The target was an immunity MXAN-0049 domain-containing protein from Stratiformator vulcanicus, or possibly one domain of it. Its site spanned strands and loops, mixing aromatic and aliphatic surfaces with several lysines and arginines.

Target sequence: MMHYFKMLPGDDQWVLSISRAFDDGTPVDRWAFIRCKKYEGAIPIPFDVASCGPATDYNPTAFGAQIVSAKFAAIVRDVAKDSVQFVPASVHGSDNDWFVMNELESRNCVDLTHSWVQRYEEGDGDRAGTIRGIAKLVIDPPRADNLHMLRLREYKMVTIISETLQSRLESKEVTGIEYWQLATQ

The starting design was a 67-residue minibinder: MKKYEELSLEELKKLSPREQAEVNKEIILIHLPPALRKKVKLDEKGEIHFPEGVDKEVYLGEPPELQ

A model of the two together, with the target as the first chain:
Amino acid sequence: MMHYFKMLPGDDQWVLSISRAFDDGTPVDRWAFIRCKKYEGAIPIPFDVASCGPATDYNPTAFGAQIVSAKFAAIVRDVAKDSVQFVPASVHGSDNDWFVMNELESRNCVDLTHSWVQRYEEGDGDRAGTIRGIAKLVIDPPRADNLHMLRLREYKMVTIISETLQSRLESKEVTGIEYWQLATQ
Amino acid sequence: MKKYEELSLEELKKLSPREQAEVNKEIILIHLPPALRKKVKLDEKGEIHFPEGVDKEVYLGEPPELQ
């Protein structure tokens, strides 16, 4: 049985924020990196430093995008292959090579029987019936289709990685990320 | 580890509406950069308020009109 881990932000690191527009004023599609679709728009994606701190291999943002170092990208690309895209990013005030990590796969792998899932109610408009939060996250590993990196299709705030990818990242001592092993039934 | 993670599924189902809202806030906080967490507030109606510059819809789920 393959085990999966939730990726979470680490501590003591800068916080980046996606810019609303490219330098020429063209709007940035801030939703592009949560849809699990290949990005084919303008590059690099512009970011600003929203909160000072050390740069790390995995860097959270105030907007939900994930900014990673070339080291992180190389490890993930080697393991996850076509499940992930790395889009060049620019961070104002930093000359390093940065990338947006864009997950391309999603699956309905939440065990809805054994997870505690709260849904939006009828009074919540167009979101009614969709998942608001998952307090106890239990997954059904076969439904993750042996992927090494994927978002939960019904709760795309959460990205999960295989134990293979987690082990590789940890053995290479990547910084800025915490791993939370997920329960199975 | 968060306190709600120590509760059983049955104990979680018995939480009051206010307690459930506090758990939902905690679920969201672990996905936010730590520097932003203390700026997230839960109002008396149980709604979560995010600081300026945080895209709340990423944390609330994809807007239906984009699906």
């Amino acid at each position: 049985m393959m085990h999966y881990f939730k990726m979470l932000p680490g501590d003591d690191q800068w916080v980046l924020s996606i810019s609303r527009a490219f330098d020429d004023g063209t709007p940035v599609d801030r939703w592009a990196f949560i849809r699990c679709k290949k990005y084919e728009g303008a590059i690099p994606i512009p970011f600003d430093v929203a909160s000072c701190g050390p740069a790390t291999d995995y860097n959270p943002t105030a907007f939900g995008a994930q900014i990673v170092s070339a080291k992180f990208a190389a490890i993930v690309r080697d393991v996850a292959k076509d499940s992930v895209q790395f889009v060049p990013a620019s961070v104002h005030g930093s000359d390093n090579d940065w990338f947006v990590m864009n997950e391309l796969e999603s699956r309905n792998c939440v065990d809805l029987t054994h997870s505690w899932v709260q849904r939006y109610e009828e009074g919540d408009g167009d979101r009614a019936g969709t998942i608001r939060g998952i307090a106890k996250l239990v997954i059904d590993p076969p439904r993750a289709d042996n992927l090494h990196m994927l978002r939960l299709r019904e709760y795309k705030m959460v990205t999960i990685i295989s134990e293979t990818l987690q082990s590789r990242l940890e053995s290479k001592e990547v910084t800025g990320i915490e791993y939370w092993q997920l329960a199975t039934q | 580890m968060k306190k709600y993670e120590e509760l059983s599924l049955e104990e979680l189902k018995k939480l009051s509406p206010r307690e459930q809202a506090e758990v939902n806030k905690e679920i969201i906080l672990i996905h936010l950069p730590p520097a932003l967490r203390k700026k997230v507030k839960l109002d008396e109606k149980g709604e979560i308020h995010f600081p300026e510059g945080v895209d709340k819809e990423v944390y609330l789920g994809e807007p239906p009109e984009l699906q």

All structures, and every verdict on whether binding rose, fell or held steady, came from computation rather than measurement. Each trial was built on and compared with the best design so far, called the working design.

Trial 1, p.Leu66Ala, left computed binding about the same. Near the binder's C-terminus, the leucine had rested on target Trp31, whereas alanine only grazed target Arg35. That packing appeared dispensable, and the starting sequence remained the working design.

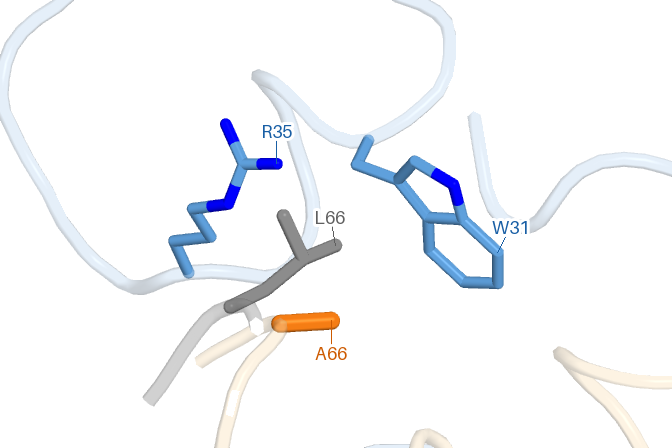
The p.Leu66Ala site with target Trp31 and Arg35; in close-ups, the old side chain is gray, the new one orange and target residues blue. These views use one predicted model apiece and draw its polar contacts as dashes; the text follows the consensus of the predictions, so the two can differ.

Trial 2, p.Leu7Asn, gave a large predicted loss. This loop leucine had hydrogen-bonded through its backbone to target Lys136, and the variant could not be placed reliably. Asparagine has the same backbone groups, so it may have favored a different loop shape.

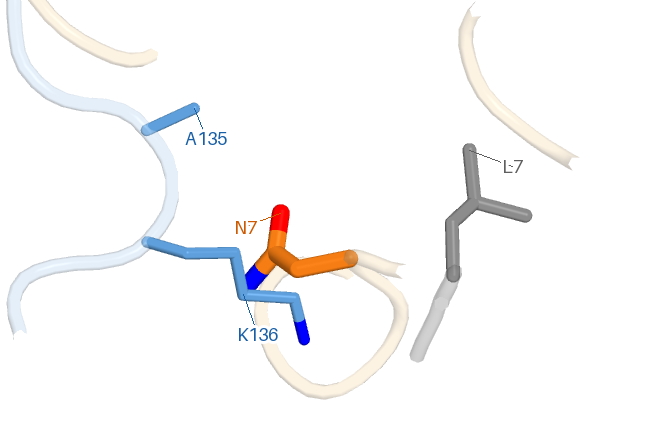
The p.Leu7Asn variant overlaid on the earlier pose, beside target Ala135 and Lys136.

With p.Leu36Lys + p.Arg37Lys, trial 3 ranked far worse. In helix 3, the leucine had packed against target Ala62 while the arginine brushed target Pro9. No dependable pose emerged. Putting a charge at a hydrophobic contact was a plausible cause, but neither mutation was tested alone.

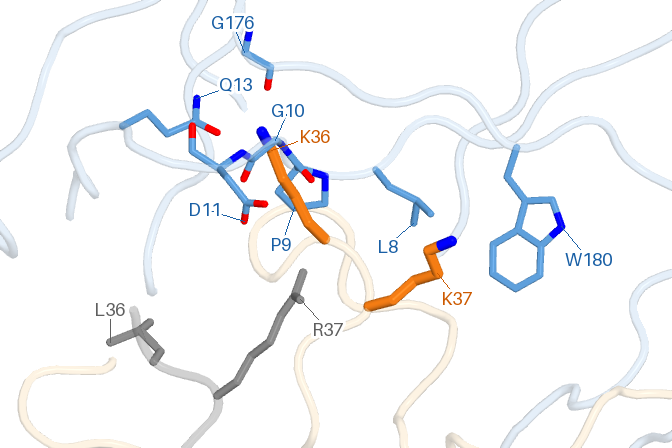
The p.Leu36Lys + p.Arg37Lys variant on the earlier pose, near target Pro9, Gly10 and Asp11.

In trial 4, p.Val54Ala sent computed binding down. The loop valine had touched target Ala62 only lightly, and alanine made no lasting contact. The pose shifted, and binder Asp55 lost both its salt bridge to target Arg30 and its backbone hydrogen bond to target Ala62. The branched valine may have helped position its neighbor.

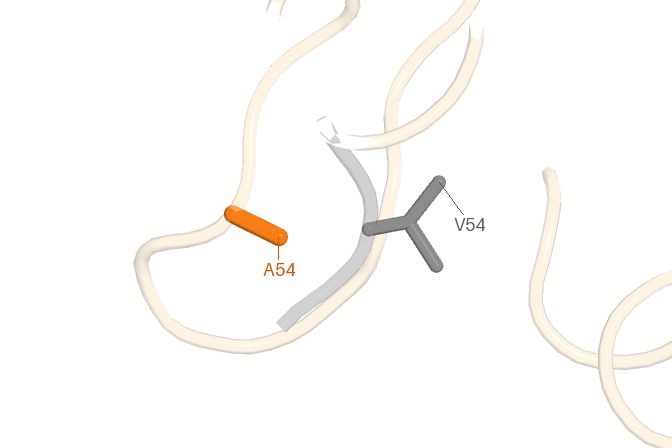
The p.Val54Ala site, with the old binder overlaid on the new pose and no target residue close enough to draw.

Trial 5 combined p.Glu57Asn + p.Val58Ile + p.Gly61Ala, for a large predicted loss. In helix 4, the glutamate had lain against target Trp31 and the valine had skimmed a hydrophobic patch including target Ile34 and Phe63. The loop glycine's backbone had bonded to target Arg127. The variant's placement was uncertain, and no single mutation could be blamed.

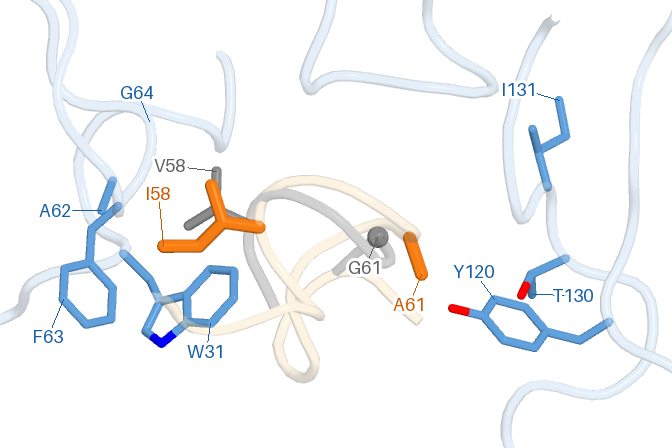
Mutations p.Val58Ile + p.Gly61Ala among target Trp31, Phe63, Tyr120 and Ile131.

Trial 6, p.His49Ile, ranked worse. Neither residue at this strand 2 position held a contact with the target, yet interactions disappeared elsewhere, including the backbone bond between binder Asp55 and target Ala62. Any effect was presumably indirect.

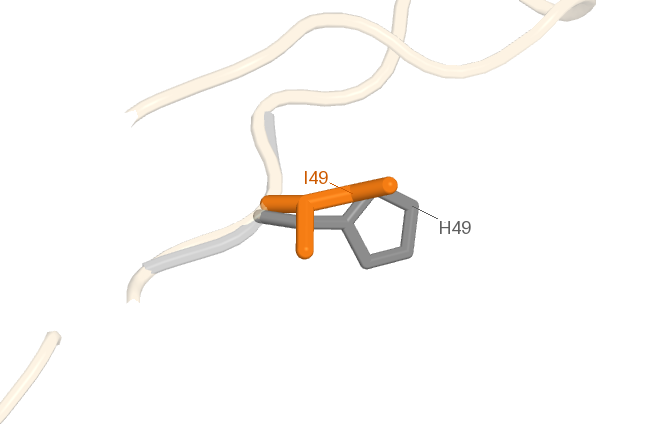
The p.His49Ile site, with the old binder overlaid on the new pose and no target residue within drawing range.

For p.Tyr4Gln + p.Gln20Ala + p.Pro34Gln in trial 7, computed binding went down. The loop tyrosine had packed against target Ala135, the helix 2 glutamine against target Trp116, and the helix 3 proline lightly against target Pro9 through Asp11. Lost packing or rigidity could have mattered, but there was no trustworthy pose to inspect.

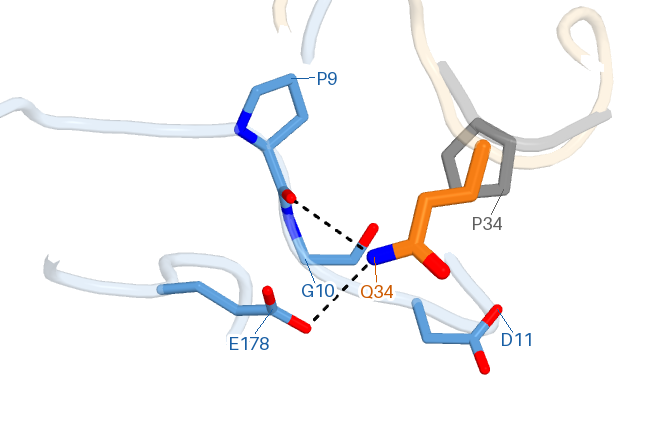
Mutation p.Pro34Gln beside target Pro9, Gly10, Asp11 and Glu178.

Trial 8, p.Ile30Glu + p.Pro64Val, gave a predicted gain and became the working design. In helix 2, the isoleucine had packed against target Leu8 and Trp180. Glutamate kept the tryptophan contact and paired its negative charge with target Lys6. The loop valine only grazed target Asp126, where proline had packed. Elsewhere, binder Leu12 and Gln20 gained hydrogen bonds to target Trp116 and Gln118, respectively. The new charge pair may have helped, though its share was not isolated.

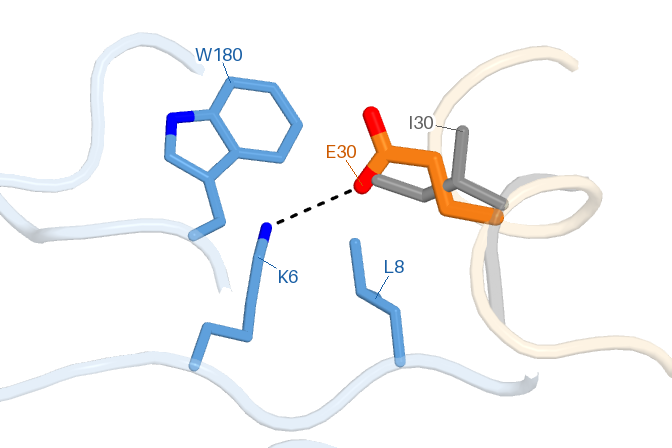
Mutation p.Ile30Glu with target Lys6, Leu8 and Trp180.

In trial 9, p.Leu12Tyr drove computed binding sharply down. This helix 1 leucine had nestled against target Trp116 and Lys136, and the variant had no reliable placement. A larger, rigid ring probably fitted that space poorly.

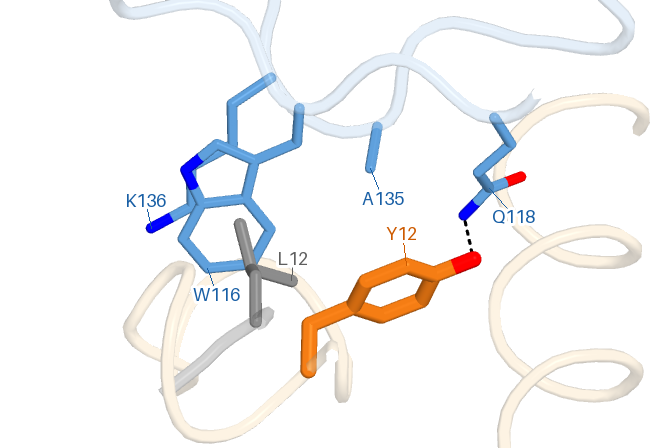
Mutation p.Leu12Tyr among target Trp116, Gln118, Ala135 and Lys136.

Trial 10, p.Glu5Lys + p.Leu12Phe + p.Leu60Met, ranked far worse. Binder Glu5, in a loop, had contacted target Lys136 and Trp180, while the backbone of binder Leu60, in helix 4, had bonded to target Tyr120 and Arg127. No convincing pose was found. Another aromatic at binder position 12 fitted the crowding explanation, although the charge reversal or the methionine could also have contributed.

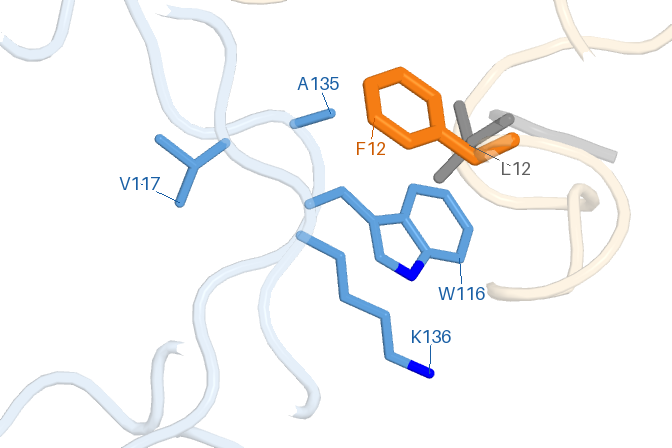
Mutation p.Leu12Phe near target Trp116, Val117, Ala135 and Lys136.

Trial 11 made p.Leu9Met, with essentially no change in rank, and it was not kept. The helix 1 leucine had touched target His114 and Trp116, and methionine touched target Ser115 and Trp116. Either hydrophobic chain seemed able to cover the tryptophan.

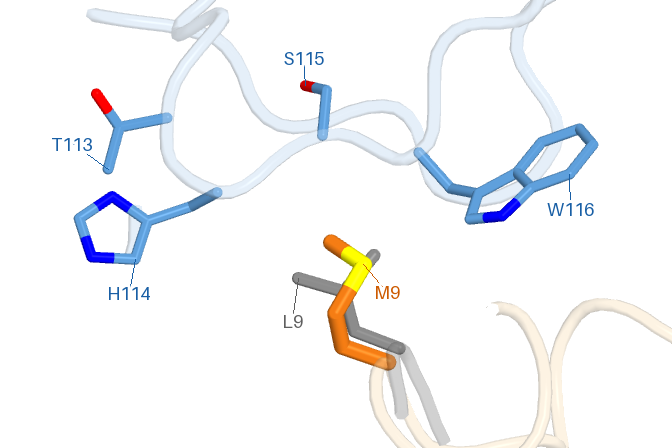
Mutation p.Leu9Met alongside target His114, Ser115 and Trp116.

From p.Glu57Ile in trial 12 came a large predicted loss. In the working design, this glutamate lay against target Trp31 and formed a salt bridge with target Arg127. Isoleucine removed the charge and put a beta-branched residue in helix 4. Either could have hurt, but the variant's pose was too uncertain to tell.

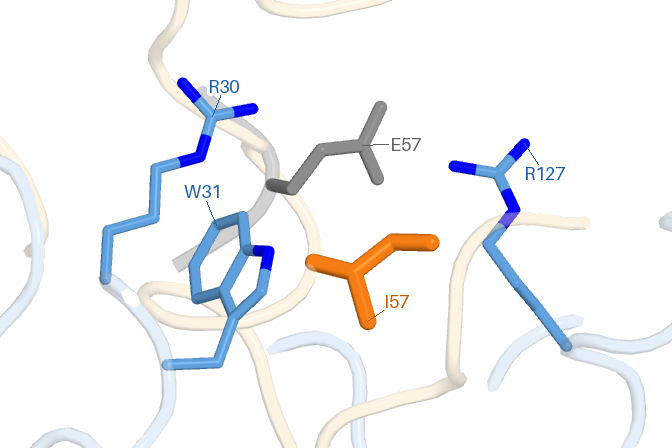
Mutation p.Glu57Ile with target Arg30, Trp31 and Arg127.

Trial 13, p.Leu7Ala + p.Asn24Gln + p.Leu66Ala, ranked about level and was not carried forward. In helix 2, the longer glutamine traded asparagine's hydrogen bond to target Gln118 for bonds to target Tyr120 and Arg132. Binder Ala7 only brushed target Lys136, losing the backbone bond, and binder Ala66 had no stable contact. Gains and losses may have cancelled, but position 7 evidently did not require leucine in this combination.

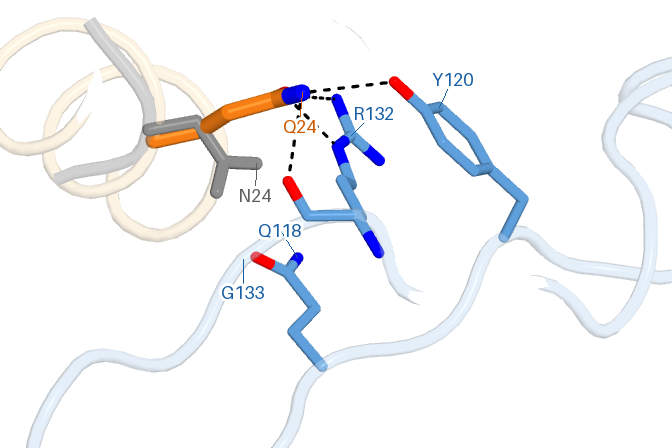
Mutation p.Asn24Gln among target Gln118, Tyr120, Arg132 and Gly133.

With p.Gln20Tyr + p.Ile27Val in trial 14, computed binding fell. Both sat in helix 2. Tyrosine still packed against target Trp116 but lacked glutamine's hydrogen bond to target Gln118. Valine kept isoleucine's partners, target Ile134 and Ala135, with less bulk. The missing bond or looser packing might have been responsible.

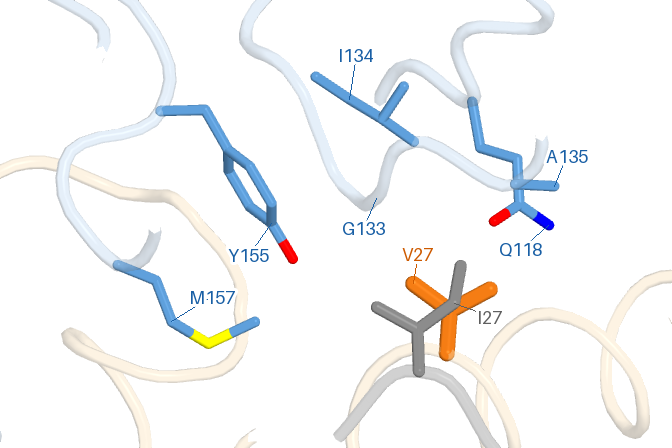
Mutation p.Ile27Val near target Gly133, Ile134 and Ala135.

Trial 15, p.Gly61Asn, ranked better and joined the working design. The glycine's backbone bond to target Arg127 gave way to hydrogen bonds with the backbones of target Ile131 and Glu154, plus packing against target Tyr155. An amide can both donate and accept hydrogen bonds, which likely suited these backbone groups. Binder Glu57 also switched its salt bridge from target Arg127 to Arg30.

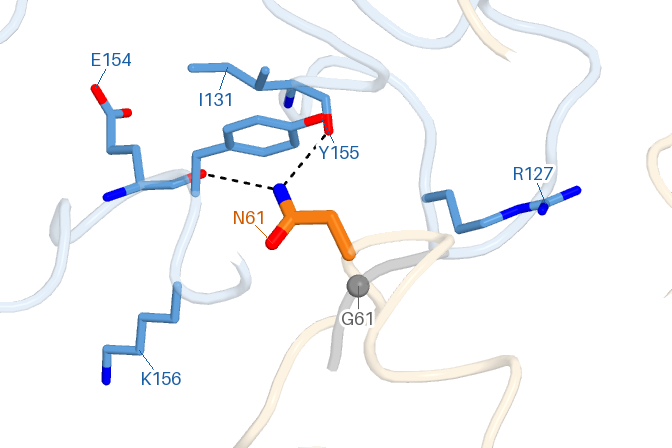
Mutation p.Gly61Asn with target Arg127, Ile131, Glu154 and Tyr155.

Trial 16, p.Glu30Tyr + p.Glu62Arg + p.Glu65Ala, produced a predicted gain and was kept. Tyrosine gave up the salt bridge to target Lys6 and only skimmed target Leu8 and Pro9. The loop arginine still packed against target Arg127, but replaced a salt bridge with a like-charge pairing. Binder position 65 had no persistent contact before or after. These local changes did not explain the gain, though elsewhere binder Asp55 acquired a hydrogen bond to target Trp31, and binder Glu5 and Ile27 added packing.

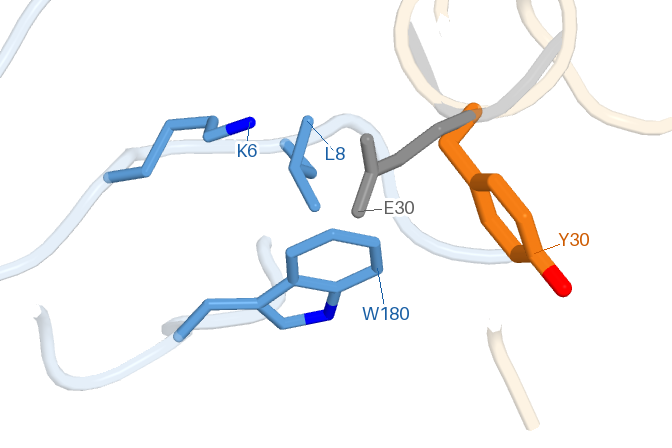
Mutation p.Glu30Tyr beside target Lys6, Leu8 and Trp180.

The best design overall carried p.Ile30Tyr + p.Gly61Asn + p.Glu62Arg + p.Pro64Val + p.Glu65Ala relative to the start. It ranked far better than the starting design, and its interface was predicted with confidence.

Final sequence: MKKYEELSLEELKKLSPREQAEVNKEIILYHLPPALRKKVKLDEKGEIHFPEGVDKEVYLNRPVALQ

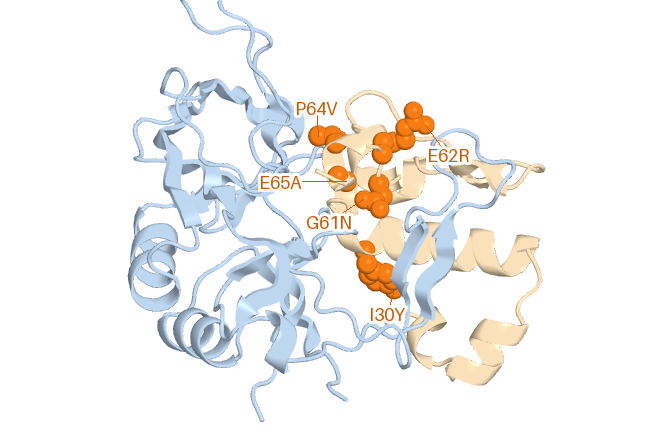
The final complex, with the target pale blue, the binder pale orange and side chains that differ from the start as orange spheres.

Taken together, the predictions favored a binder that covered two tryptophan-centered patches. Around target Trp116, they preferred leucine to aromatics at binder position 12 and accepted leucine or methionine at position 9. Binder Gln20, bonded to target Gln118, and binder Ile27, against target Ile134 and Ala135, looked worth retaining, though both were changed only in combinations. Around target Trp31 and Phe63, the favored binder had Val54 and Glu57 flanking Asp55. That aspartate, like binder His31 and Pro33, was well engaged in the models but never varied.

The clearest single predicted gain came from asparagine at binder position 61, whose amide could reach the target's backbone. Binder position 30 accommodated quite different side chains, position 66 needed no bulk, and salt bridges alone were a poor guide to rank. The predictions argued against asparagine at binder position 7, a ring at 12, paired lysines at 36 and 37, alanine at 54, and isoleucine at 49 or 57.